Engineer: The target is a PDZ domain-containing protein from Deinococcus malanensis: MGSESAVALPRTLAWQLYREHGGTGFEVERRGARRGGGFMVQTVTSNTPAEKAGLRWGDEIVEVNGQSVLHLSDAAMRLLLRGKVCTKLTVGVKRNGLARVQRITASRVLIRTP

The starting design is an antibody Fv: VH: QVQLLESGAELARPGASVKLSCKASGYTFTDYIMQWVRQRPGQGLEWIGAIYPKDGRTRYSQKFKGKATLTADTSSSTASMQLSSLASEDSAVYYCARFENTKSYWGQGTSVTVSS VL: DIQMTQSPSSLSASLGGKVTITCKANQDIEDLLAWYQHKPGKGPRLLIYYAPLRASGISSRFSGSGSGRDYSFSISNLEPEDAATYYCLQGYGPELTFGGGTKLEIK

Structure prediction before any mutation:
Amino acid sequence: MGSESAVALPRTLAWQLYREHGGTGFEVERRGARRGGGFMVQTVTSNTPAEKAGLRWGDEIVEVNGQSVLHLSDAAMRLLLRGKVCTKLTVGVKRNGLARVQRITASRVLIRTP
Amino acid sequence: QVQLLESGAELARPGASVKLSCKASGYTFTDYIMQWVRQRPGQGLEWIGAIYPKDGRTRYSQKFKGKATLTADTSSSTASMQLSSLASEDSAVYYCARFENTKSYWGQGTSVTVSS
Amino acid sequence: DIQMTQSPSSLSASLGGKVTITCKANQDIEDLLAWYQHKPGKGPRLLIYYAPLRASGISSRFSGSGSGRDYSFSISNLEPEDAATYYCLQGYGPELTFGGGTKLEIK
Repeated sequence: MGSESAVALPRTLAWQLYREHGGTGFEVERRGARRGGGFMVQTVTSNTPAEKAGLRWGDEIVEVNGQSVLHLSDAAMRLLLRGKVCTKLTVGVKRNGLARVQRITASRVLIRTP
Repeated sequence: QVQLLESGAELARPGASVKLSCKASGYTFTDYIMQWVRQRPGQGLEWIGAIYPKDGRTRYSQKFKGKATLTADTSSSTASMQLSSLASEDSAVYYCARFENTKSYWGQGTSVTVSS
Repeated sequence: DIQMTQSPSSLSASLGGKVTITCKANQDIEDLLAWYQHKPGKGPRLLIYYAPLRASGISSRFSGSGSGRDYSFSISNLEPEDAATYYCLQGYGPELTFGGGTKLEIK
């Protein structure tokens, strides 16, 4: 039975196939109430590519794959972080105490959904 | 290299049906949604619908429900669109396409002409 | 249904100049908006997705912005090959919807 719900489809059919299950194991929340701030890493799941690549709680993501995310919607950011399994995700983070944006790269793996 | 090769031009009479095909190569056909888009002469692009070849799920624009029927044959990596009850307003170029976040791939377009 | 109102329907501009095209949705589409270039005899080409992000291999002369219901697309340093029809496409709803198109002529 191949229903839309069985593949964890988001709101749109056209944008979802290769992002359906690939992630690196972290969650974010936008810094501040409005666009212009980066996305703060809220969790990094143990034994995930994100943890192994050195992403930390409190990092502020300001770029993904070389492009600024400061004016991206929350919905578009979550879709951008997902992708085909085995593809790479590179985030640029501002990290407390460091002047330069740090680039962290992890490969996407299958993400189990509840 | 991803390629989408569409079937040849169609000339049809009002009330007839035609079936357009789109043969995919250079990627795993069942992993990606196939989209269909048309452009009538002098008009803009219109999205018709989409099919997920892995299980045959479809979505249609409301305008094209009852007009278009999308199918996919995974053994031949071919998506098809049947257009029924053709009228002059169905004369157009029809495209198949595969969208990604960062890139899209389009067929060359199939011309359908409906004339009495 | 989600409707996209694109303007202007046509425009002319000089080489080296800049143009801006707009699309307005009849509801919030959460920035799930793309911009396409379409030239006669060729398939459309994706330029911009998720409102501001450039597609692979697309020059920084092409840019997008906007949020909610209101979106803009710009081309700077216009070149002769930029003559084309440009379309926005919303990807938020269960159905995709193109804007009406903007025909750009380079003088």

How does it sit?

Analyst: Every structure and binding change here is computed, with nothing measured in a lab. Numbering runs sequentially along each chain, and residues without a VH or VL label are the target's.

VL Leu32, VL Tyr50, VL Pro52 and VL Leu53 cover a hydrophobic patch formed by Leu72 and the helical Ala76, Leu79 and Leu80. Beside it, VL Asp31 makes a salt bridge with Arg35. VH Ile33 and VH Arg59 meet Leu17 and Leu13 on another helix, and VH Tyr32 hydrogen-bonds to Lys84.

Engineer: Take VH Glu100Tyr/VL Tyr50Glu. The glutamate grazes Trp15, and the tyrosine lies against Ala76, Leu79 and Leu80. Is this mutant predicted to bind worse?

Analyst: Yes, worse, and it has no reliable pose. A charge on that hydrophobic patch is plausibly costly, though either substitution could be responsible.

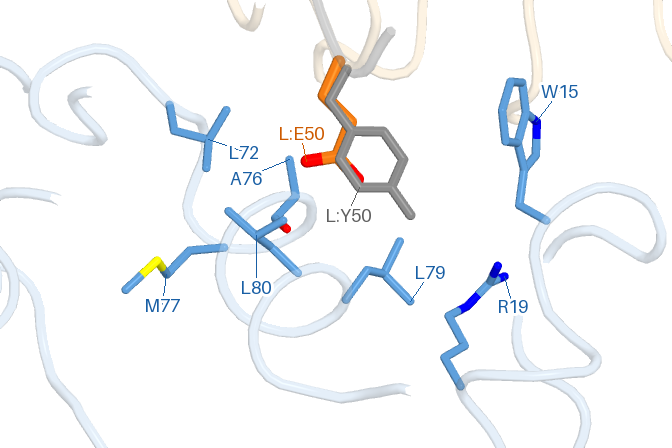
VL Tyr50Glu, laid onto the parent's pose near Ala76, Leu79 and Leu80, with the old side chain gray, the new one orange and target residues blue. These views use one predicted model apiece and draw its polar contacts as dashes; the text follows the consensus of the predictions, so the two can differ.

Engineer: In VL Tyr50Trp/VL Arg54Gln, the same tyrosine changes along with an arginine that has a backbone hydrogen bond with Gln67. Is that likely to harm binding?

Analyst: Yes, likely harmful. The pose is uncertain, so I can only suggest that tryptophan's larger ring fits poorly.

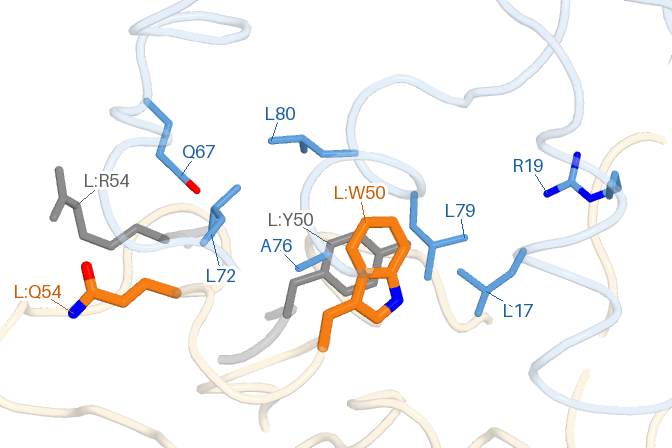
VL Tyr50Trp/VL Arg54Gln, with Gln67, Ala76, Leu79 and Leu80.

Engineer: VL Asp31Asn/VL Tyr50Trp pairs that tryptophan with a change to the aspartate touching Arg35 and Ser73. Is it predicted to harm or help the complex?

Analyst: Harm, again without a dependable pose. Neutral asparagine cannot keep the salt bridge, but the tryptophan may also be at fault.

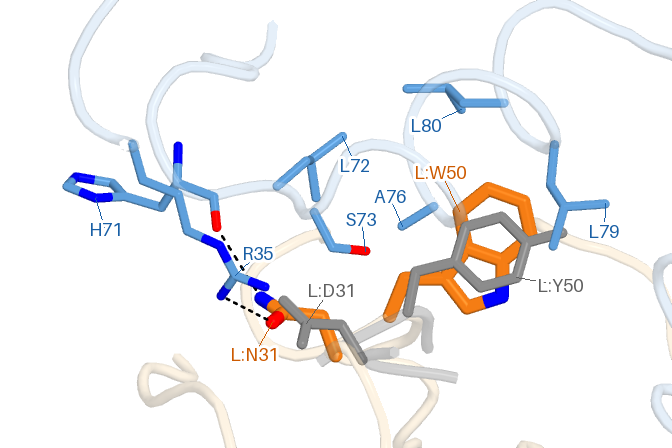
VL Asp31Asn/VL Tyr50Trp, with Arg35, Ser73, Ala76 and Leu79.

Engineer: VH Tyr52Met replaces a CDR-H2 residue with no steady target contact. True or false: it is expected to cost some binding.

Analyst: True, predicted binding drops, and no clear pose emerges. The contacts don't explain why.

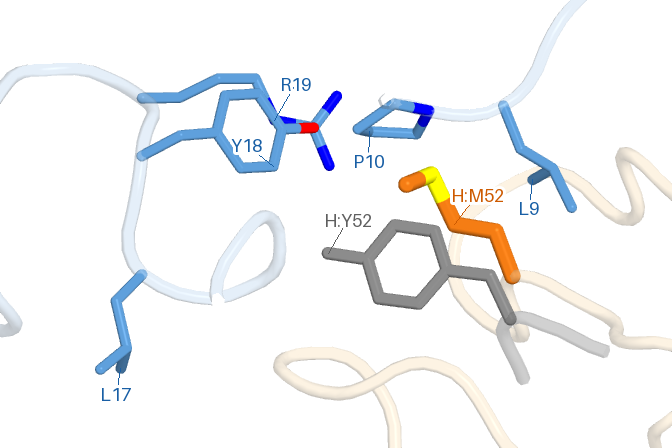
VH Tyr52Met, with Leu17, Tyr18 and Arg19.

Engineer: In VH Arg57His/VL Gly93His, the arginine brushes Val7 and Leu9, and the glycine brushes Arg11 and Thr12. Does the pair sacrifice predicted strength?

Analyst: Yes, it does, and the placement is uncertain. CDR-L3 may need glycine's small size or flexibility, but neither substitution is isolated.

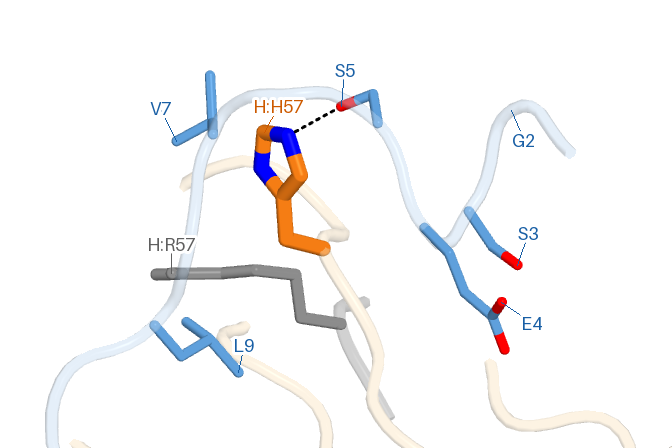
VH Arg57His, with Ser5, Val7 and Leu9.

Engineer: VH Gln35Met changes a CDR-H1 residue that has no consistent contact with the target. Would it be expected to bind less well than the parent?

Analyst: No, it is predicted to bind better, and it becomes the parent. Methionine makes no steady contact either, but the pose shifts. The effect is probably indirect, perhaps through nonpolar packing beneath the loops.

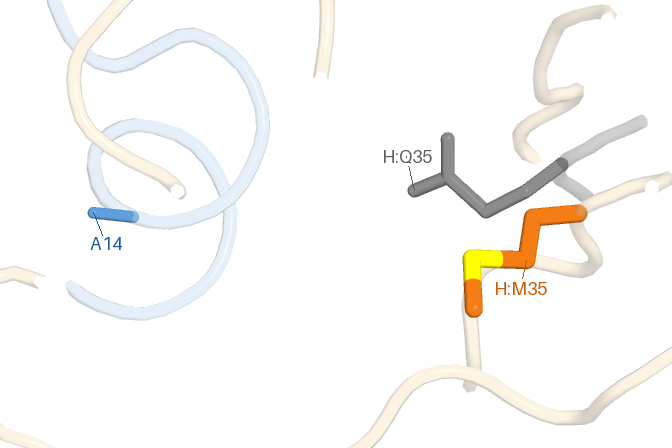
VH Gln35Met, with Ala14.

Engineer: VL Leu32His replaces the leucine resting on Ala76 and Leu79. Is predicted binding going to be worse?

Analyst: Yes, far worse, with no trustworthy pose. A polar ring probably suits those nonpolar side chains badly.

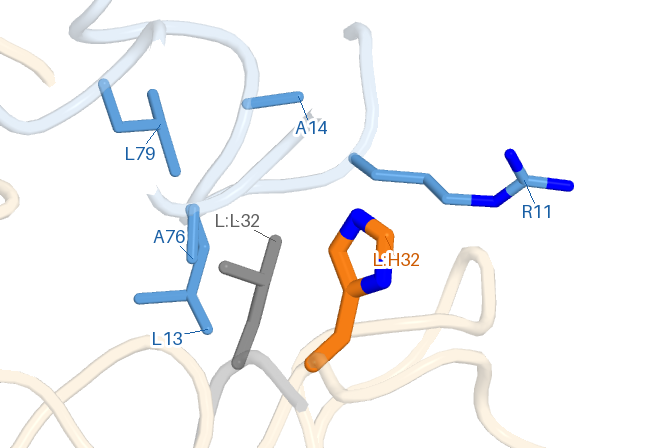
VL Leu32His, with Ala76 and Leu79.

Engineer: For VL Tyr50Leu/VL Leu53Gly, the tyrosine now touches Ala76 and Leu79, while the leucine touches Gln67, Leu72 and Leu80. Is harm to binding likely?

Analyst: Yes, the predicted loss is large, and the pose is unresolved. Both side chains shrink, which presumably uncovers much of the hydrophobic patch.

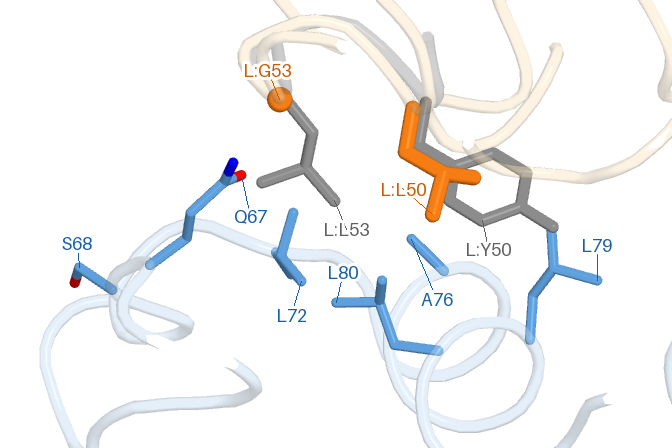
VL Tyr50Leu/VL Leu53Gly, with Gln67, Leu72, Ala76, Leu79 and Leu80.

Engineer: VL Leu32Met returns to the contact with Ala76 and Leu79. Is it harmful or helpful in the prediction?

Analyst: Harmful, though less so than histidine, and it has no firm pose. Methionine is hydrophobic but longer and unbranched, so shape seems to matter as well.

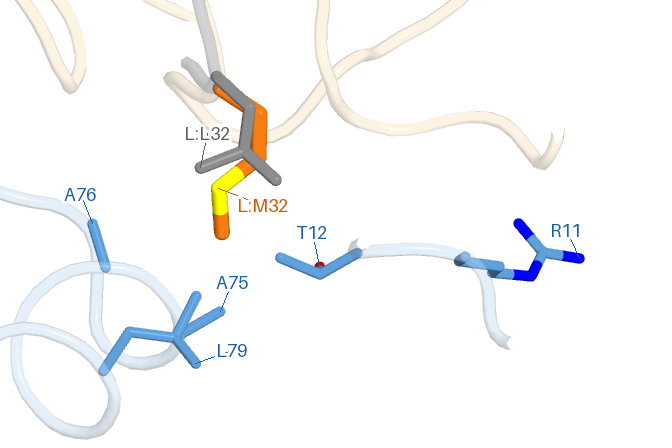
VL Leu32Met, with Ala75, Ala76 and Leu79.

Engineer: In VL Pro52Ile/VL Leu53Phe, the proline touches Leu72, and the leucine touches Gln67, Leu72 and Leu80. True or false: this would cost predicted binding.

Analyst: False; predicted binding is about the same, and the parent stays. Both keep their contacts, while isoleucine adds His71 and phenylalanine adds Ser68 and Val69. This edge appears to accept larger hydrophobic groups without rewarding them.

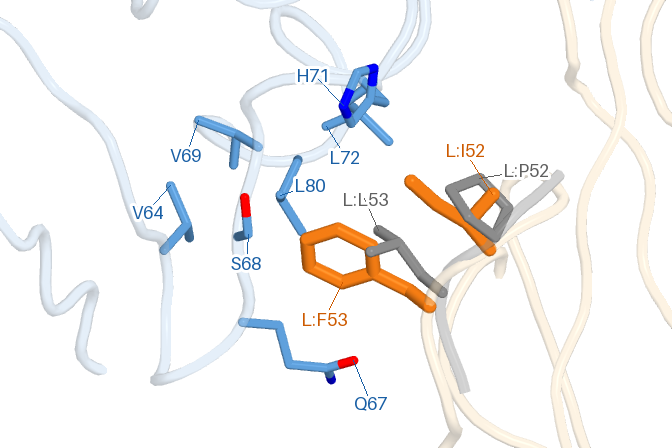
VL Pro52Ile/VL Leu53Phe, with Gln67, Ser68, Val69, His71, Leu72 and Leu80.

Engineer: VL Leu53Pro/VL Leu96Asn changes that same leucine and one that lies against Leu13. Is strength expected to suffer?

Analyst: Yes, predicted strength falls, and the pose is unreliable. Proline may distort CDR-L2, and asparagine puts a polar group by Leu13. Either could account for it.

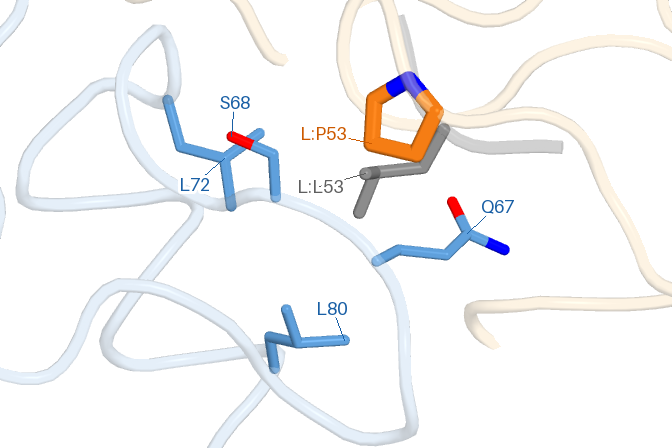
VL Leu53Pro, with Gln67, Leu72 and Leu80.

Engineer: VL Leu32Trp puts another side chain opposite Ala76 and Leu79. Would it be predicted to bind less well than the parent?

Analyst: Yes, much less well, with no settled pose. Tryptophan is probably too bulky, which fits a site that is particular about shape.

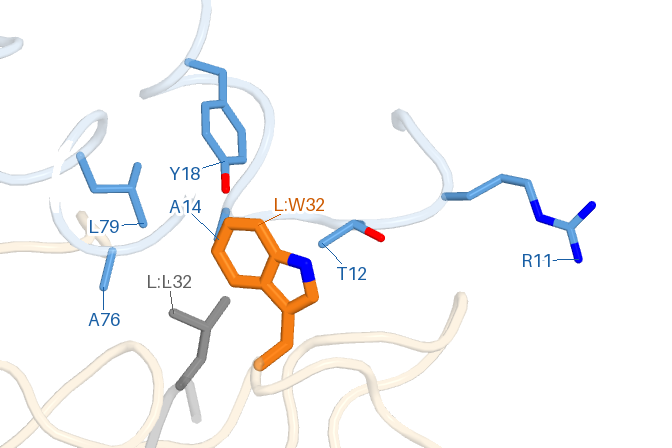
VL Leu32Trp, with Tyr18, Ala76 and Leu79.

Engineer: VL Asp31Glu/VL Leu53Lys alters Arg35's salt-bridge partner and the leucine over Leu72 and Leu80. Is this mutant going to bind worse in the prediction?

Analyst: Yes, far worse, and it cannot be placed with confidence. Lysine brings charge to a hydrophobic surface, while glutamate keeps its charge but may reach too far. Their effects can't be separated.

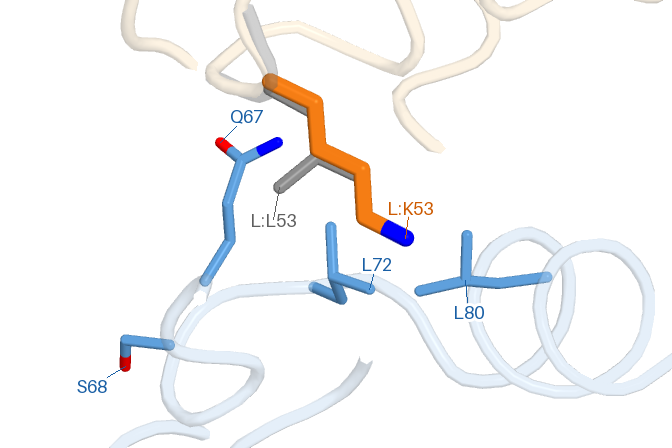
VL Leu53Lys, laid onto the parent's pose, with Gln67, Leu72 and Leu80.

Engineer: VH Asn101Gln lengthens a CDR-H3 residue with no stable target contact. Is it likely to be harmful to binding?

Analyst: No, likely beneficial, and it is carried forward. Glutamine only grazes Leu79, but contacts appear elsewhere. VH Ile33 gains a backbone hydrogen bond with Tyr18, VH Ala50 meets Leu13, and VL Pro94 meets Gln16. The gain may come from better seating around that helix.

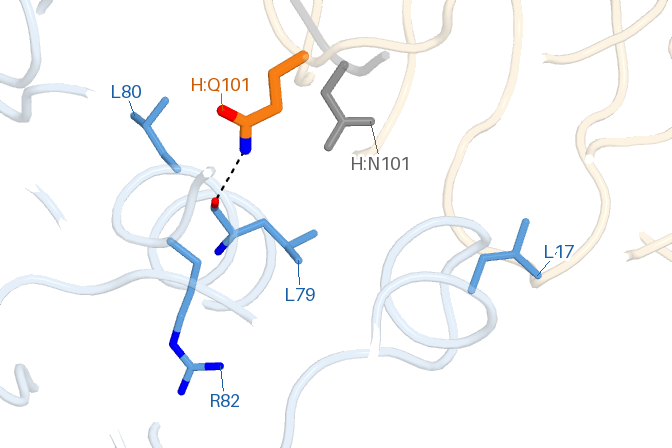
VH Asn101Gln, with Leu17, Leu79, Leu80 and Arg82.

Engineer: Consider VH Arg57Glu/VL Leu32Ile. The arginine now hydrogen-bonds to Leu17's backbone and lies against Leu17 and Arg19. The leucine touches Pro10, Ala76 and Leu79. Is the pair predicted to harm or help?

Analyst: Help, making this the new parent. Glutamate loses the hydrogen bond but stays against Leu17 and forms a salt bridge with Arg19. Isoleucine keeps Ala76 and Leu79 and lets go of Pro10. Turning repulsion between two arginines into attraction is an appealing explanation, though neither substitution appears alone. Isoleucine, compact and branched like leucine, is at least tolerated.

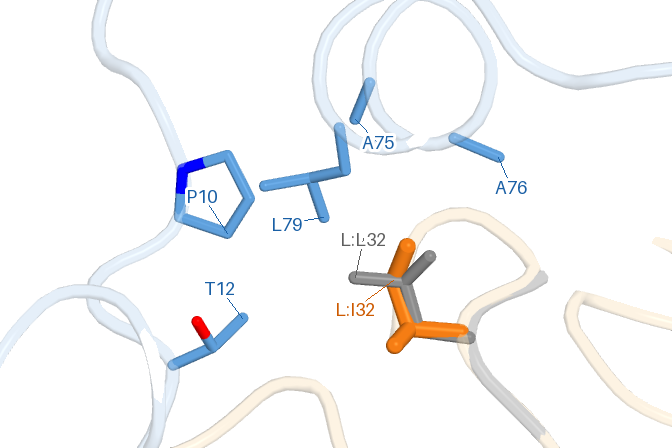
VL Leu32Ile, with Pro10, Ala76 and Leu79.

Engineer: In VL Pro52Leu/VL Pro94Glu, the first proline touches Leu72, and the second skims Arg11, Thr12, Leu13 and Gln16. True or false: some binding is expected to be lost.

Analyst: False; predicted binding is roughly retained, and the parent is unchanged. Leucine keeps Leu72 and adds His71. Glutamate makes a salt bridge with Arg11 and a backbone hydrogen bond with Thr12. Exposed salt bridges often yield little, since both charges must shed water.

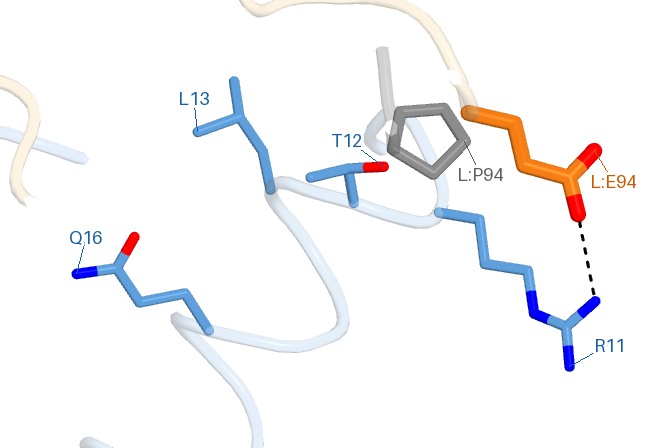
VL Pro94Glu, with Arg11, Thr12, Leu13 and Gln16.

Engineer: VL Pro94Glu alone replaces just the proline skimming those residues. Does it sacrifice predicted strength?

Analyst: Yes, it does. Glutamate touches Arg11 and bonds with Thr12, but forms no salt bridge, and the pose shifts. VH Asp31 gains contact with Lys84, VH Tyr52 with Arg19, and VH Glu57 with Trp15. However, VH Ile33 and VH Tyr52 lose their packing against Tyr18, and VL Ile32 loses Leu79. Proline may help hold the loop in place, and VL Pro52Leu seems to offset its loss in the pair.

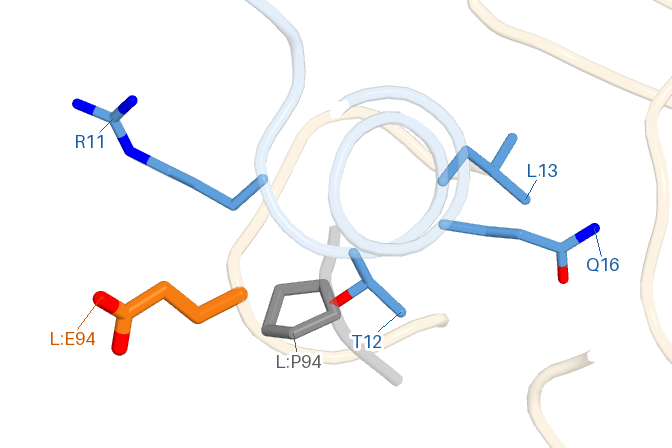
VL Pro94Glu as a single substitution, with Arg11, Thr12, Leu13 and Gln16.

Engineer: Which design is best overall?

Analyst: The one carrying VH Gln35Met/VH Arg57Glu/VH Asn101Gln/VL Leu32Ile. It is predicted to bind far better than the start, with moderate confidence in its interface: VH: QVQLLESGAELARPGASVKLSCKASGYTFTDYIMMWVRQRPGQGLEWIGAIYPKDGETRYSQKFKGKATLTADTSSSTASMQLSSLASEDSAVYYCARFEQTKSYWGQGTSVTVSS VL: DIQMTQSPSSLSASLGGKVTITCKANQDIEDILAWYQHKPGKGPRLLIYYAPLRASGISSRFSGSGSGRDYSFSISNLEPEDAATYYCLQGYGPELTFGGGTKLEIK

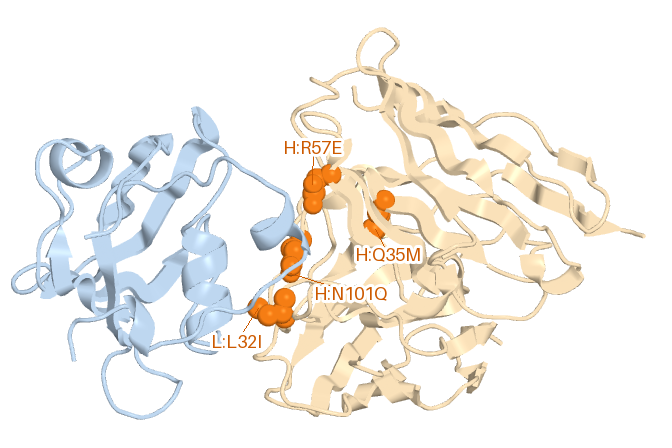
The final complex, with the target pale blue, the binder pale orange and side chains that differ from the start as orange spheres.

Engineer: What does this target want from a binder?

Analyst: The predictions favor covering two largely hydrophobic surfaces. The patch from Leu72 to Leu80 takes a compact, branched side chain at VL 32, tyrosine at VL 50, and nonpolar residues at VL 52 and VL 53, where there is room to grow. Leu13, Leu17 and Tyr18 are covered by VH Ile33, VH Trp47, VH Ala50, VH Tyr52, VH Arg59, VH Phe99 and VL Leu96, with VL Gly93 bonding backbone to backbone with Leu13.

At the rim, they favor acids facing arginines: VL Asp31 at Arg35, and VH Asp55 and VH Glu57 at Arg19. They also favor methionine at VH 35 and glutamine at VH 101, despite little direct contact.

They argue against rings or methionine at VL 32, methionine at VH 52, and glutamate alone at VL 94. Replacing VL Tyr50, or putting glycine, proline or lysine at VL 53, also looks unfavorable, though that evidence comes only from paired substitutions.